Q: The target is a flavodoxin-like domain-containing protein from Akkermansia, possibly just one domain of it: MEITIIYGTETGNSESLAQDARAKLTKLGHQAKVVDMEGMTVEQLKNAGTLLVITSTWGDGEPPTNAEALHQELKDSSEDLSEVSYAVFALGDEFYENFCQAGKDFDSFLECLKAQRLLPVVLSNGDHDDTFPEWVDAIAEKLS

The starting binder is a nanobody: EVQLVESGGGLVQAGGSLRLSCVASGINLRFNRMAWYRQPPGNERDWVATIQLGIKEYADSVKGRFTVSRDNAKNTLYLQMNSLEPEDTATYYCWDAFEKIWGQGTLVTVSS

Co-folded model of the target and the binder:
Amino acid sequence: MEITIIYGTETGNSESLAQDARAKLTKLGHQAKVVDMEGMTVEQLKNAGTLLVITSTWGDGEPPTNAEALHQELKDSSEDLSEVSYAVFALGDEFYENFCQAGKDFDSFLECLKAQRLLPVVLSNGDHDDTFPEWVDAIAEKLS
Amino acid sequence: EVQLVESGGGLVQAGGSLRLSCVASGINLRFNRMAWYRQPPGNERDWVATIQLGIKEYADSVKGRFTVSRDNAKNTLYLQMNSLEPEDTATYYCWDAFEKIWGQGTLVTVSS
């Protein structure tokens, strides 16, 4: 399967998880690549195949800096993403009122543009070392 | 529309057991971060247990006595409560982190 993994991060955690997912999915025979959300456009997402979104959330529920442009473009877009399948893994902290809001936004925006949800969004609470491997396994199961 | 409906509460003697259920609609329990909370009479709502995917976490006060689980085919979350003590008396709520919604609660009373 062709898999595009995009990440939104400020401290590198989402990028590190994205590389882990790429390595595992490649060992399973998929064509996986990791792409920084910075510079990514909604038009480019139309060719993503299976889209995996890994992102953290800033203070007031804002996306990380490298994800701001894509987040805004998805929010405002009328593109048809019905050929895209997707899943979202969010890194967050329940201490904040806007827990995992960026990930929830990406999930909602992609659904509004008719992308096909593979798995419900996963909202991690500082426990991504435990939950992320299980998420990747669930992705691999869904794609098999 | 997401809804959570708890059941299974009641009166039980100390040392007894109960199993609480939370039937969910509009969500997929396998992937959602789901939790049980309890509110003792006249007190604040306290966290009891959380489940997401294969990961379970418990408050220290219930560890070893309570077990959270789910039946994905029935879209139902469970809380198995063993070795109950009077301090476990509370209204028990299930909670969904994604929608940030509560069920109506089910009362558990543990008598001496």
């Amino acid at each position: 399967m062709e898999i595009t993994i995009i990440y939104g991060t400020e401290t590198g955690n989402s990028e590190s998880l994205a590389q882990d997912a790429r390595a595992k999915l490649t060992k399973l025979g998929h064509q996986a690549k990791v792409v920084d959300m910075e510079g990514m456009t909604v038009e480019q997402l139309k060719n993503a195949g299976t889209l995996l979104v890994i992102t953290s959330t800033w203070g007031d529920g804002e996306p990380p800096t490298n994800a701001e442009a894509l987040h805004q473009e998805l929010k405002d877009s009328s593109e048809d993403l019905s050929e895209v399948s997707y899943a979202v893994f969010a890194l967050g902290d329940e201490f904040y009122e806007n827990f995992c809001q960026a990930g929830k936004d990406f999930d909602s925006f992609l659904e509004c543009l008719k992308a096909q949800r593979l798995l419900p969004v996963v909202l991690s609470n500082g426990d991504h070392d435990d939950t992320f491997p299980e998420w990747v396994d669930a992705i691999a199961e869904k794609l098999s | 529309e997401v809804q959570l409906v708890e059941s299974g509460g009641g009166l039980v003697q100390a040392g007894g057991s109960l199993r609480l259920s939370c039937v969910a609609s509009g969500i997929n329990l396998r992937f959602n971060r789901m939790a049980w909370y309890r509110q003792p009479p006249g007190n604040e709502r306290d966290w009891v247990a959380t489940i997401q995917l294969g990961i379970k976490e418990y408050a220290d006060s219930v560890k070893g006595r309570f077990t959270v689980s789910r039946d994905n085919a029935k879209n139902t979350l469970y809380l198995q409560m063993n070795s109950l003590e009077p301090e476990d008396t509370a209204t028990y709520y299930c909670w969904d982190a994604f929608e940030k919604i509560w069920g109506q609660g089910t009362l558990v009373t543990v008598s001496s």

Where do they meet?

A: All binding verdicts here come from scoring modelled interfaces, so structures and outcomes alike are computed rather than measured. Numbering runs sequentially along each chain, not by an antibody scheme.

The target offers a hydrophobic stretch from Leu119 to Leu123, beside a helix carrying Asp130, Glu134, Ala138 and Glu141. The binder's CDR1 loop spans both, CDR2 meets the helix and the backbone of Leu123, and CDR3 rests Phe98 on the hydrophobic stretch. Binder Arg30 forms a salt bridge with target Glu141, and binder Arg33 with target Glu94 and Asp127.

Q: What does I55V do?

A: Ile55 in CDR2 lies against target Asp130. With valine, the candidate is predicted to bind better and becomes the current lead. Val55 keeps that contact and adds target Thr131, perhaps because a shorter side chain lets the loop settle closer to the helix.

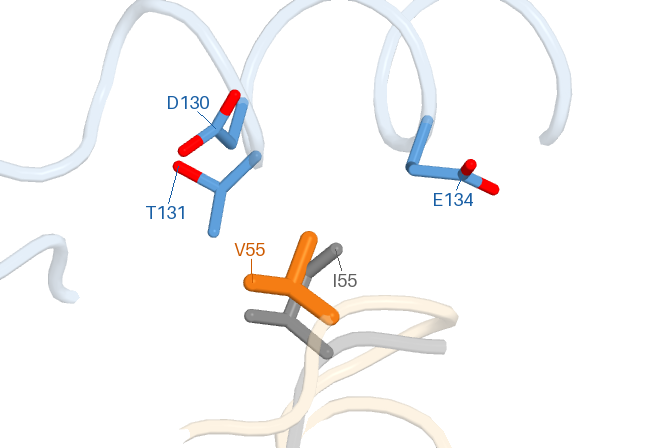
I55V near target Asp130, Thr131 and Glu134, with the old side chain gray, the new one orange and target residues blue. Throughout, dashed lines are the polar contacts of just the one model drawn; a bond that most other predictions lack is treated as absent in the text.

Q: How about N32Y with L53Y?

A: Asn32 in CDR1 has no consistent partner, while Leu53 in CDR2 touches target Glu134 and Trp135. The predicted effect is positive, and both changes carry forward. Tyr32 meets target Pro120, and Tyr53 extends the leucine's contacts to target Ala138. Among other shifts, binder Gly54 gains a backbone hydrogen bond to target Glu134, and binder Asn28 leaves Pro120. The rings plausibly cover more nonpolar surface, though neither can be credited alone.

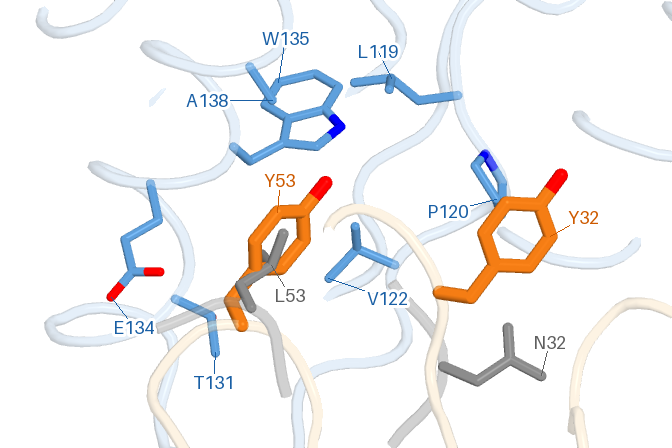
N32Y and L53Y with target Pro120, Glu134, Trp135 and Ala138.

Q: And F31Y together with G54S?

A: Phe31 sits on target Leu119, Ala138 and Lys142, and Gly54 has its backbone bond to Glu134. This candidate scores above the current lead and replaces it. Tyr31 keeps the ring's contacts, touches target Pro120 and hydrogen-bonds to target Glu141. Ser54 adds a side-chain hydrogen bond to Glu134. Each new hydroxyl finds a carboxylate, so either or both could explain the gain.

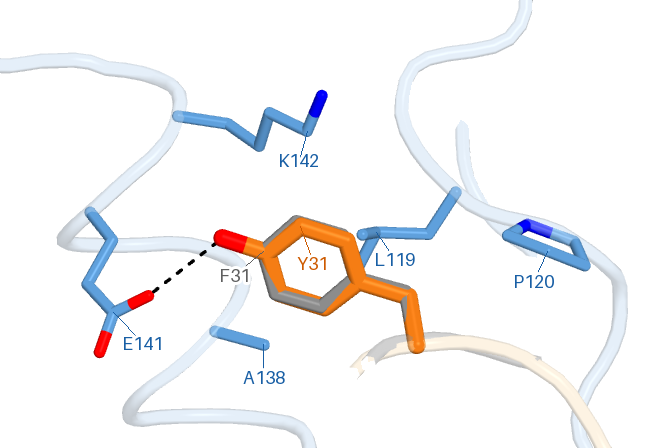
F31Y among target Leu119, Pro120, Ala138, Glu141 and Lys142.

Q: What happens with Y53L and E57K?

A: Tyr53 rests on target Glu134 and Ala138. Binder Glu57 hydrogen-bonds to target Asn125, close to the like charges of Glu94 and Asp127. The pair is computed to be strongly unfavorable, so the current lead stays. No reliable binding arrangement emerges. Lysine might seem suited to those acidic neighbors, but its effect cannot be separated from the loss of the tyrosine.

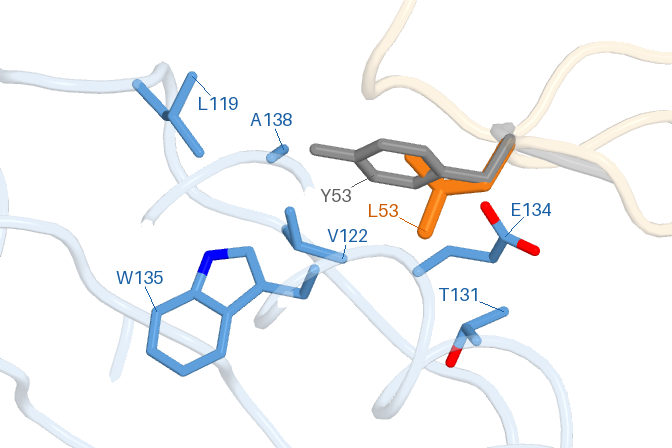
Y53L beside target Val122, Glu134, Trp135 and Ala138.

Q: What about Y31L by itself?

A: Tyr31 contacts target Leu119, Pro120, Ala138 and Lys142 and bonds to Glu141. The leucine version is predicted to bind far worse and is dropped. It cannot be placed on the target with confidence. Because this change stands alone, it shows that the position matters. Leucine is hydrophobic too, but probably lacks the reach and flat face to span the target's loop and helix.

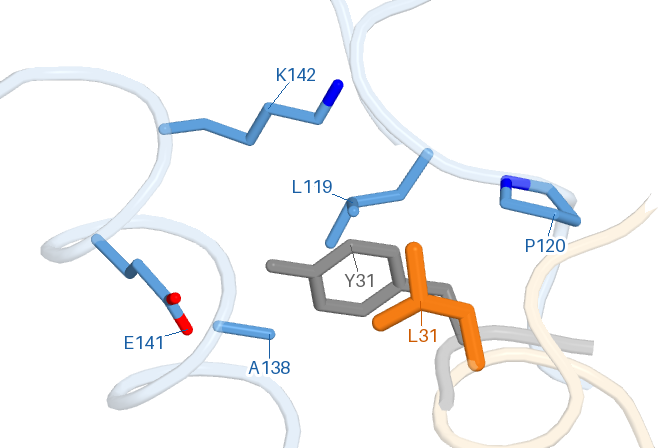
Y31L with target Leu119, Pro120, Ala138, Glu141 and Lys142.

Q: How do R30Y and S54K fare?

A: Arg30 pairs with target Glu141, and Ser54 bonds to target Glu134 through both backbone and side chain. The candidate scores far below the current lead and is set aside. Its position on the target is uncertain, leaving no new contacts to read. Losing the salt bridge, the small hydroxyl donor or both may be responsible.

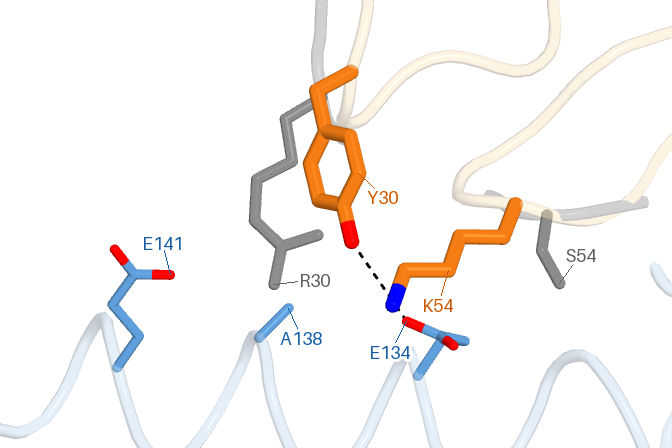
R30Y and S54K near target Glu134, Ala138 and Glu141.

Q: What comes of Y31V plus V55N?

A: Tyr31 spans the target's loop and helix, while Val55 now lies against target Asp127 and Thr131. The predicted effect is strongly negative, and neither change is kept. Val31 still touches target Leu119 and Pro120 but loses the helix. Asn55 bonds to the backbone of target Leu123, and binder Arg33 loses its salt bridge to target Glu94. This suggests a shift of the whole binder, which either change could cause.

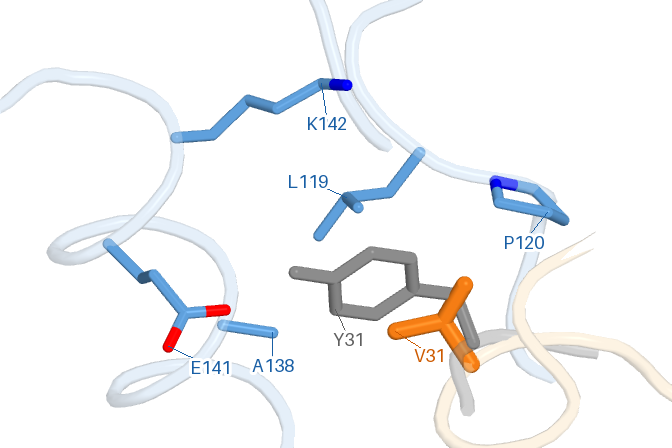
Y31V among target Leu119, Pro120, Ala138, Glu141 and Lys142.

Q: And E57P with F98G?

A: Glu57 bonds to target Asn125 amid acidic neighbors, and Phe98 covers target Arg117, Pro120 and Val121. This candidate is predicted to bind worse, leaving the current lead in place. Neither new residue holds a contact, and binder Arg33 loses a hydrogen bond to the backbone of target Leu123. Removing the ring from a largely nonpolar patch is a plausible cost, though the pair does not isolate it.

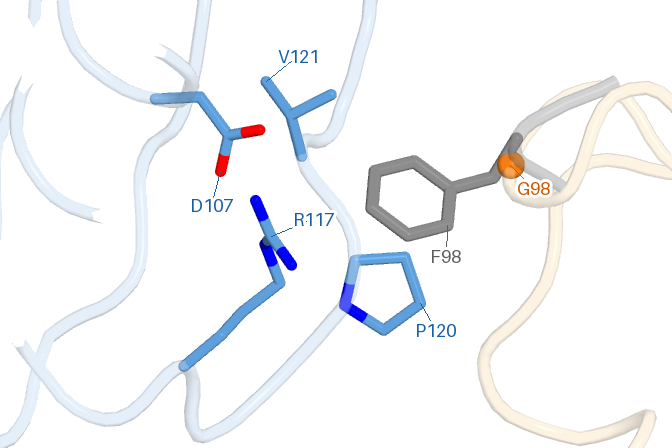
F98G beside target Asp107, Arg117, Pro120 and Val121.

Q: What do N28D and A97E do?

A: Neither Asn28 nor Ala97 of the binder touches the target consistently. Together the changes are computed to be favorable, and both join the current lead. Asp28 still has no partner, the new Glu97 only grazes target Leu123, and binder Arg33 loses its bond to that residue's backbone. The contacts do not explain the gain.

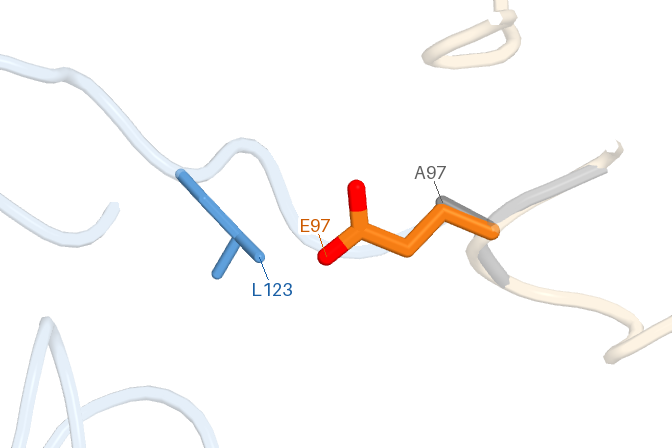
A97E next to target Leu123.

Q: How about Y31R and Y32W?

A: Tyr31 reaches from target Leu119 across to Glu141, and Tyr32 leans on target Pro120. The candidate scores far below the current lead and is discarded. The prediction settles on no dependable pose. Flexible, charged arginine may replace a ring poorly, even near a glutamate, or tryptophan may be too bulky.

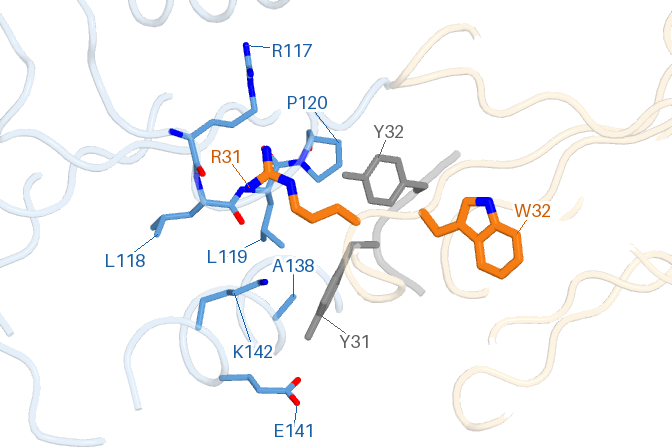
Y31R and Y32W laid onto the earlier design's pose, near target Leu119, Pro120, Ala138 and Glu141.

Q: What about Y32L with Y53F?

A: Tyr32 touches target Pro120, and Tyr53 at this stage touches target Glu134. Binding is predicted to be much worse, so both tyrosines stay. Leu32 still meets Pro120, and Phe53 contacts target Val122, Glu134 and Trp135. Binder Glu97 also comes close to the like charge of target Glu94. That repulsion, the missing ring at 32 or the missing hydroxyl at 53 could each contribute.

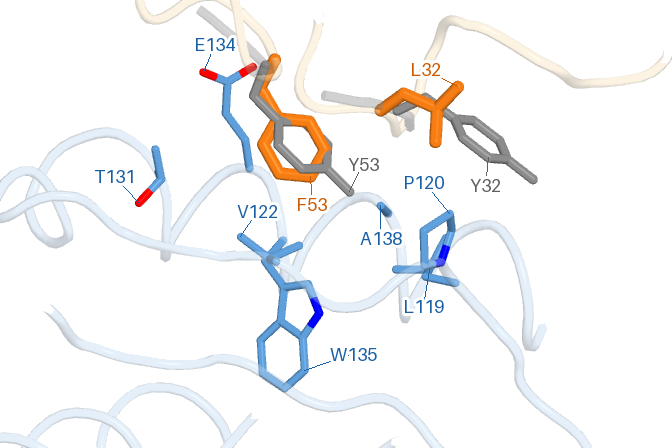
Y32L and Y53F with target Pro120, Val122, Glu134 and Trp135.

Q: And Y31H with Y53F?

A: Tyr31 holds target Leu119, Pro120 and the helix around Glu141, with Tyr53 on target Glu134. The predicted effect is negative, and the current lead stands. His31 retains only Leu119 and Pro120, while Phe53 meets target Val122, Thr131, Glu134 and Trp135. Histidine seems too short to reach the helix, although Phe53 may share the blame.

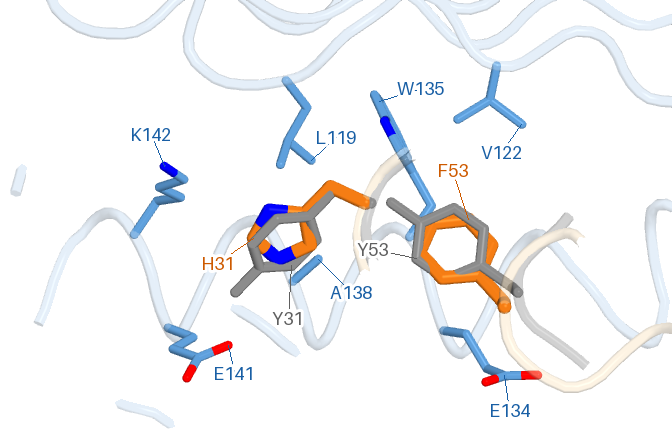
Y31H and Y53F near target Leu119, Val122, Glu134, Trp135 and Glu141.

Q: What if Y31L and Y53L are combined?

A: Both tyrosines touch the target helix, Tyr31 around Ala138 and Glu141, and Tyr53 at Glu134. The combination is computed to be highly unfavorable and is not adopted. No trustworthy placement results. Y31L already does this alone, so little can be learned here about position 53.

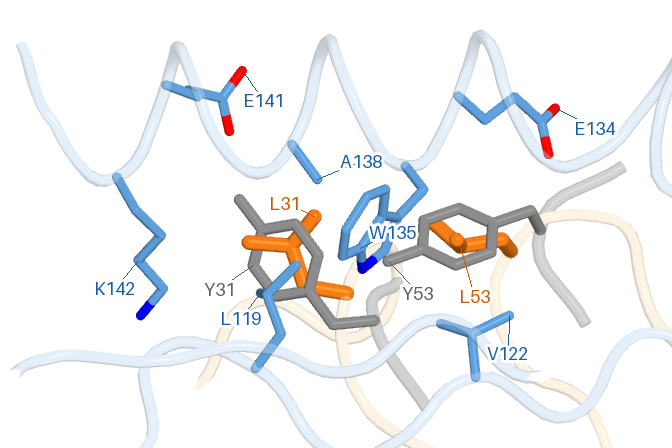
Y31L and Y53L with target Leu119, Glu134, Ala138 and Glu141.

Q: What does L29V do?

A: Leu29 in CDR1 has no lasting contact with the target. The candidate scores about level with the current lead, which is retained. Val29 has no partner either, so this modest trim probably goes unnoticed at the interface.

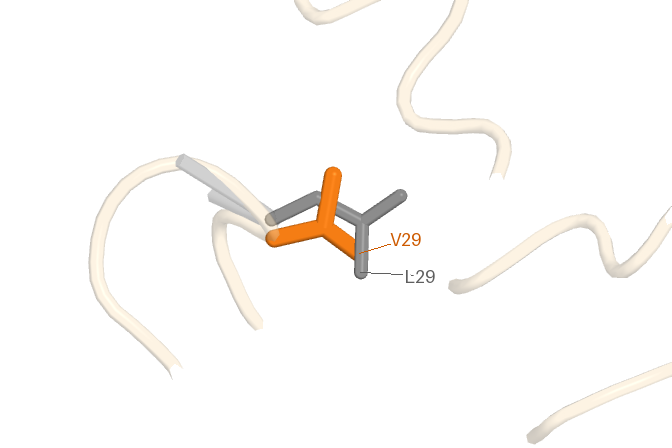
L29V, with no target residue close enough to be drawn.

Q: How do Y53L and V55I fare?

A: Tyr53 lies on target Glu134, and Val55 on target Asp127 and Thr131. Restoring these starting residues has a large negative predicted effect, and neither is kept. Leu53 touches target Val122, Thr131, Glu134 and Trp135, and Ile55 touches target Ser124 and Thr131. Binder Gln52 moves its hydrogen bond from the backbone of target Leu123 to that of Val121, and binder Arg33 loses target Glu94. CDR2 appears to slip along the target, and the leucine's broader contact does not seem to compensate.

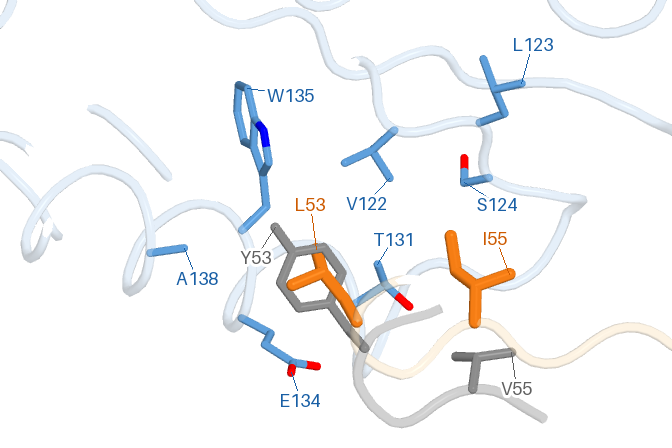
Y53L and V55I beside target Val122, Ser124, Thr131, Glu134 and Trp135.

Q: And K56I with E57P?

A: Lys56 has no regular partner, and Glu57 bonds to target Asn125 while sitting near target Glu94 and Asp127. This candidate is predicted to bind better and becomes the current lead. Neither new residue makes a steady contact, but binder Arg33 now rests against target Leu123. Relief of charge repulsion may outweigh the lost hydrogen bond, though Ile56 could also contribute. Since Pro57 is tolerated here, F98G looks the likelier cause of the earlier loss.

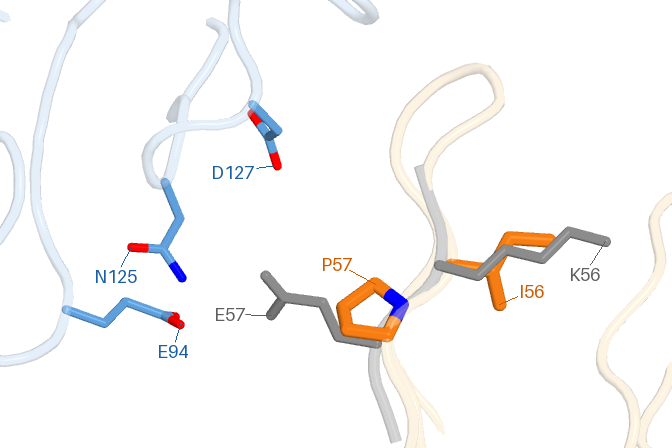
K56I and E57P near target Glu94, Asn125 and Asp127.

Q: Which design comes out best overall?

A: That one, which is predicted to bind far better than the start and has a confidently modelled interface. It carries N28D, F31Y, N32Y, L53Y, G54S, I55V, K56I, E57P and A97E: EVQLVESGGGLVQAGGSLRLSCVASGIDLRYYRMAWYRQPPGNERDWVATIQYSVIPYADSVKGRFTVSRDNAKNTLYLQMNSLEPEDTATYYCWDEFEKIWGQGTLVTVSS

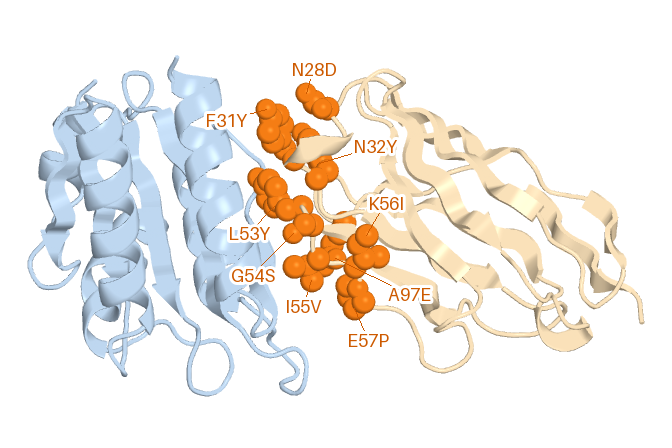
The whole final complex, with the target pale blue, the binder pale orange and side chains that differ from the start as orange spheres.

Q: What does this target want from a binder?

A: The predictions favor aromatic rings over its nonpolar surface, with hydrogen-bond donors and positive charges facing the acidic rim. The clearest case is binder Tyr31, which links target Leu119 and Pro120 to the helix and bonds to Glu141. Binder Tyr32, Tyr53 and Phe98 also appear favored, though that evidence comes from paired changes.

In CDR2, small side chains suit positions 54 and 55: serine to bond with target Glu134, and valine to fit against target Thr131. Binder Gln52 holds the backbone of target Leu123, while binder Arg30 and Arg33 pair with target Glu141 and Glu94, respectively.

The predictions argue against shorter or charged residues at 31, against giving up the other rings or the hydroxyl at 53, and, more tentatively, against an acid at 57. They also give no support to adding positive charge merely because the site is acidic, since every candidate with a new lysine or arginine, always alongside another change, scores far below the design it comes from.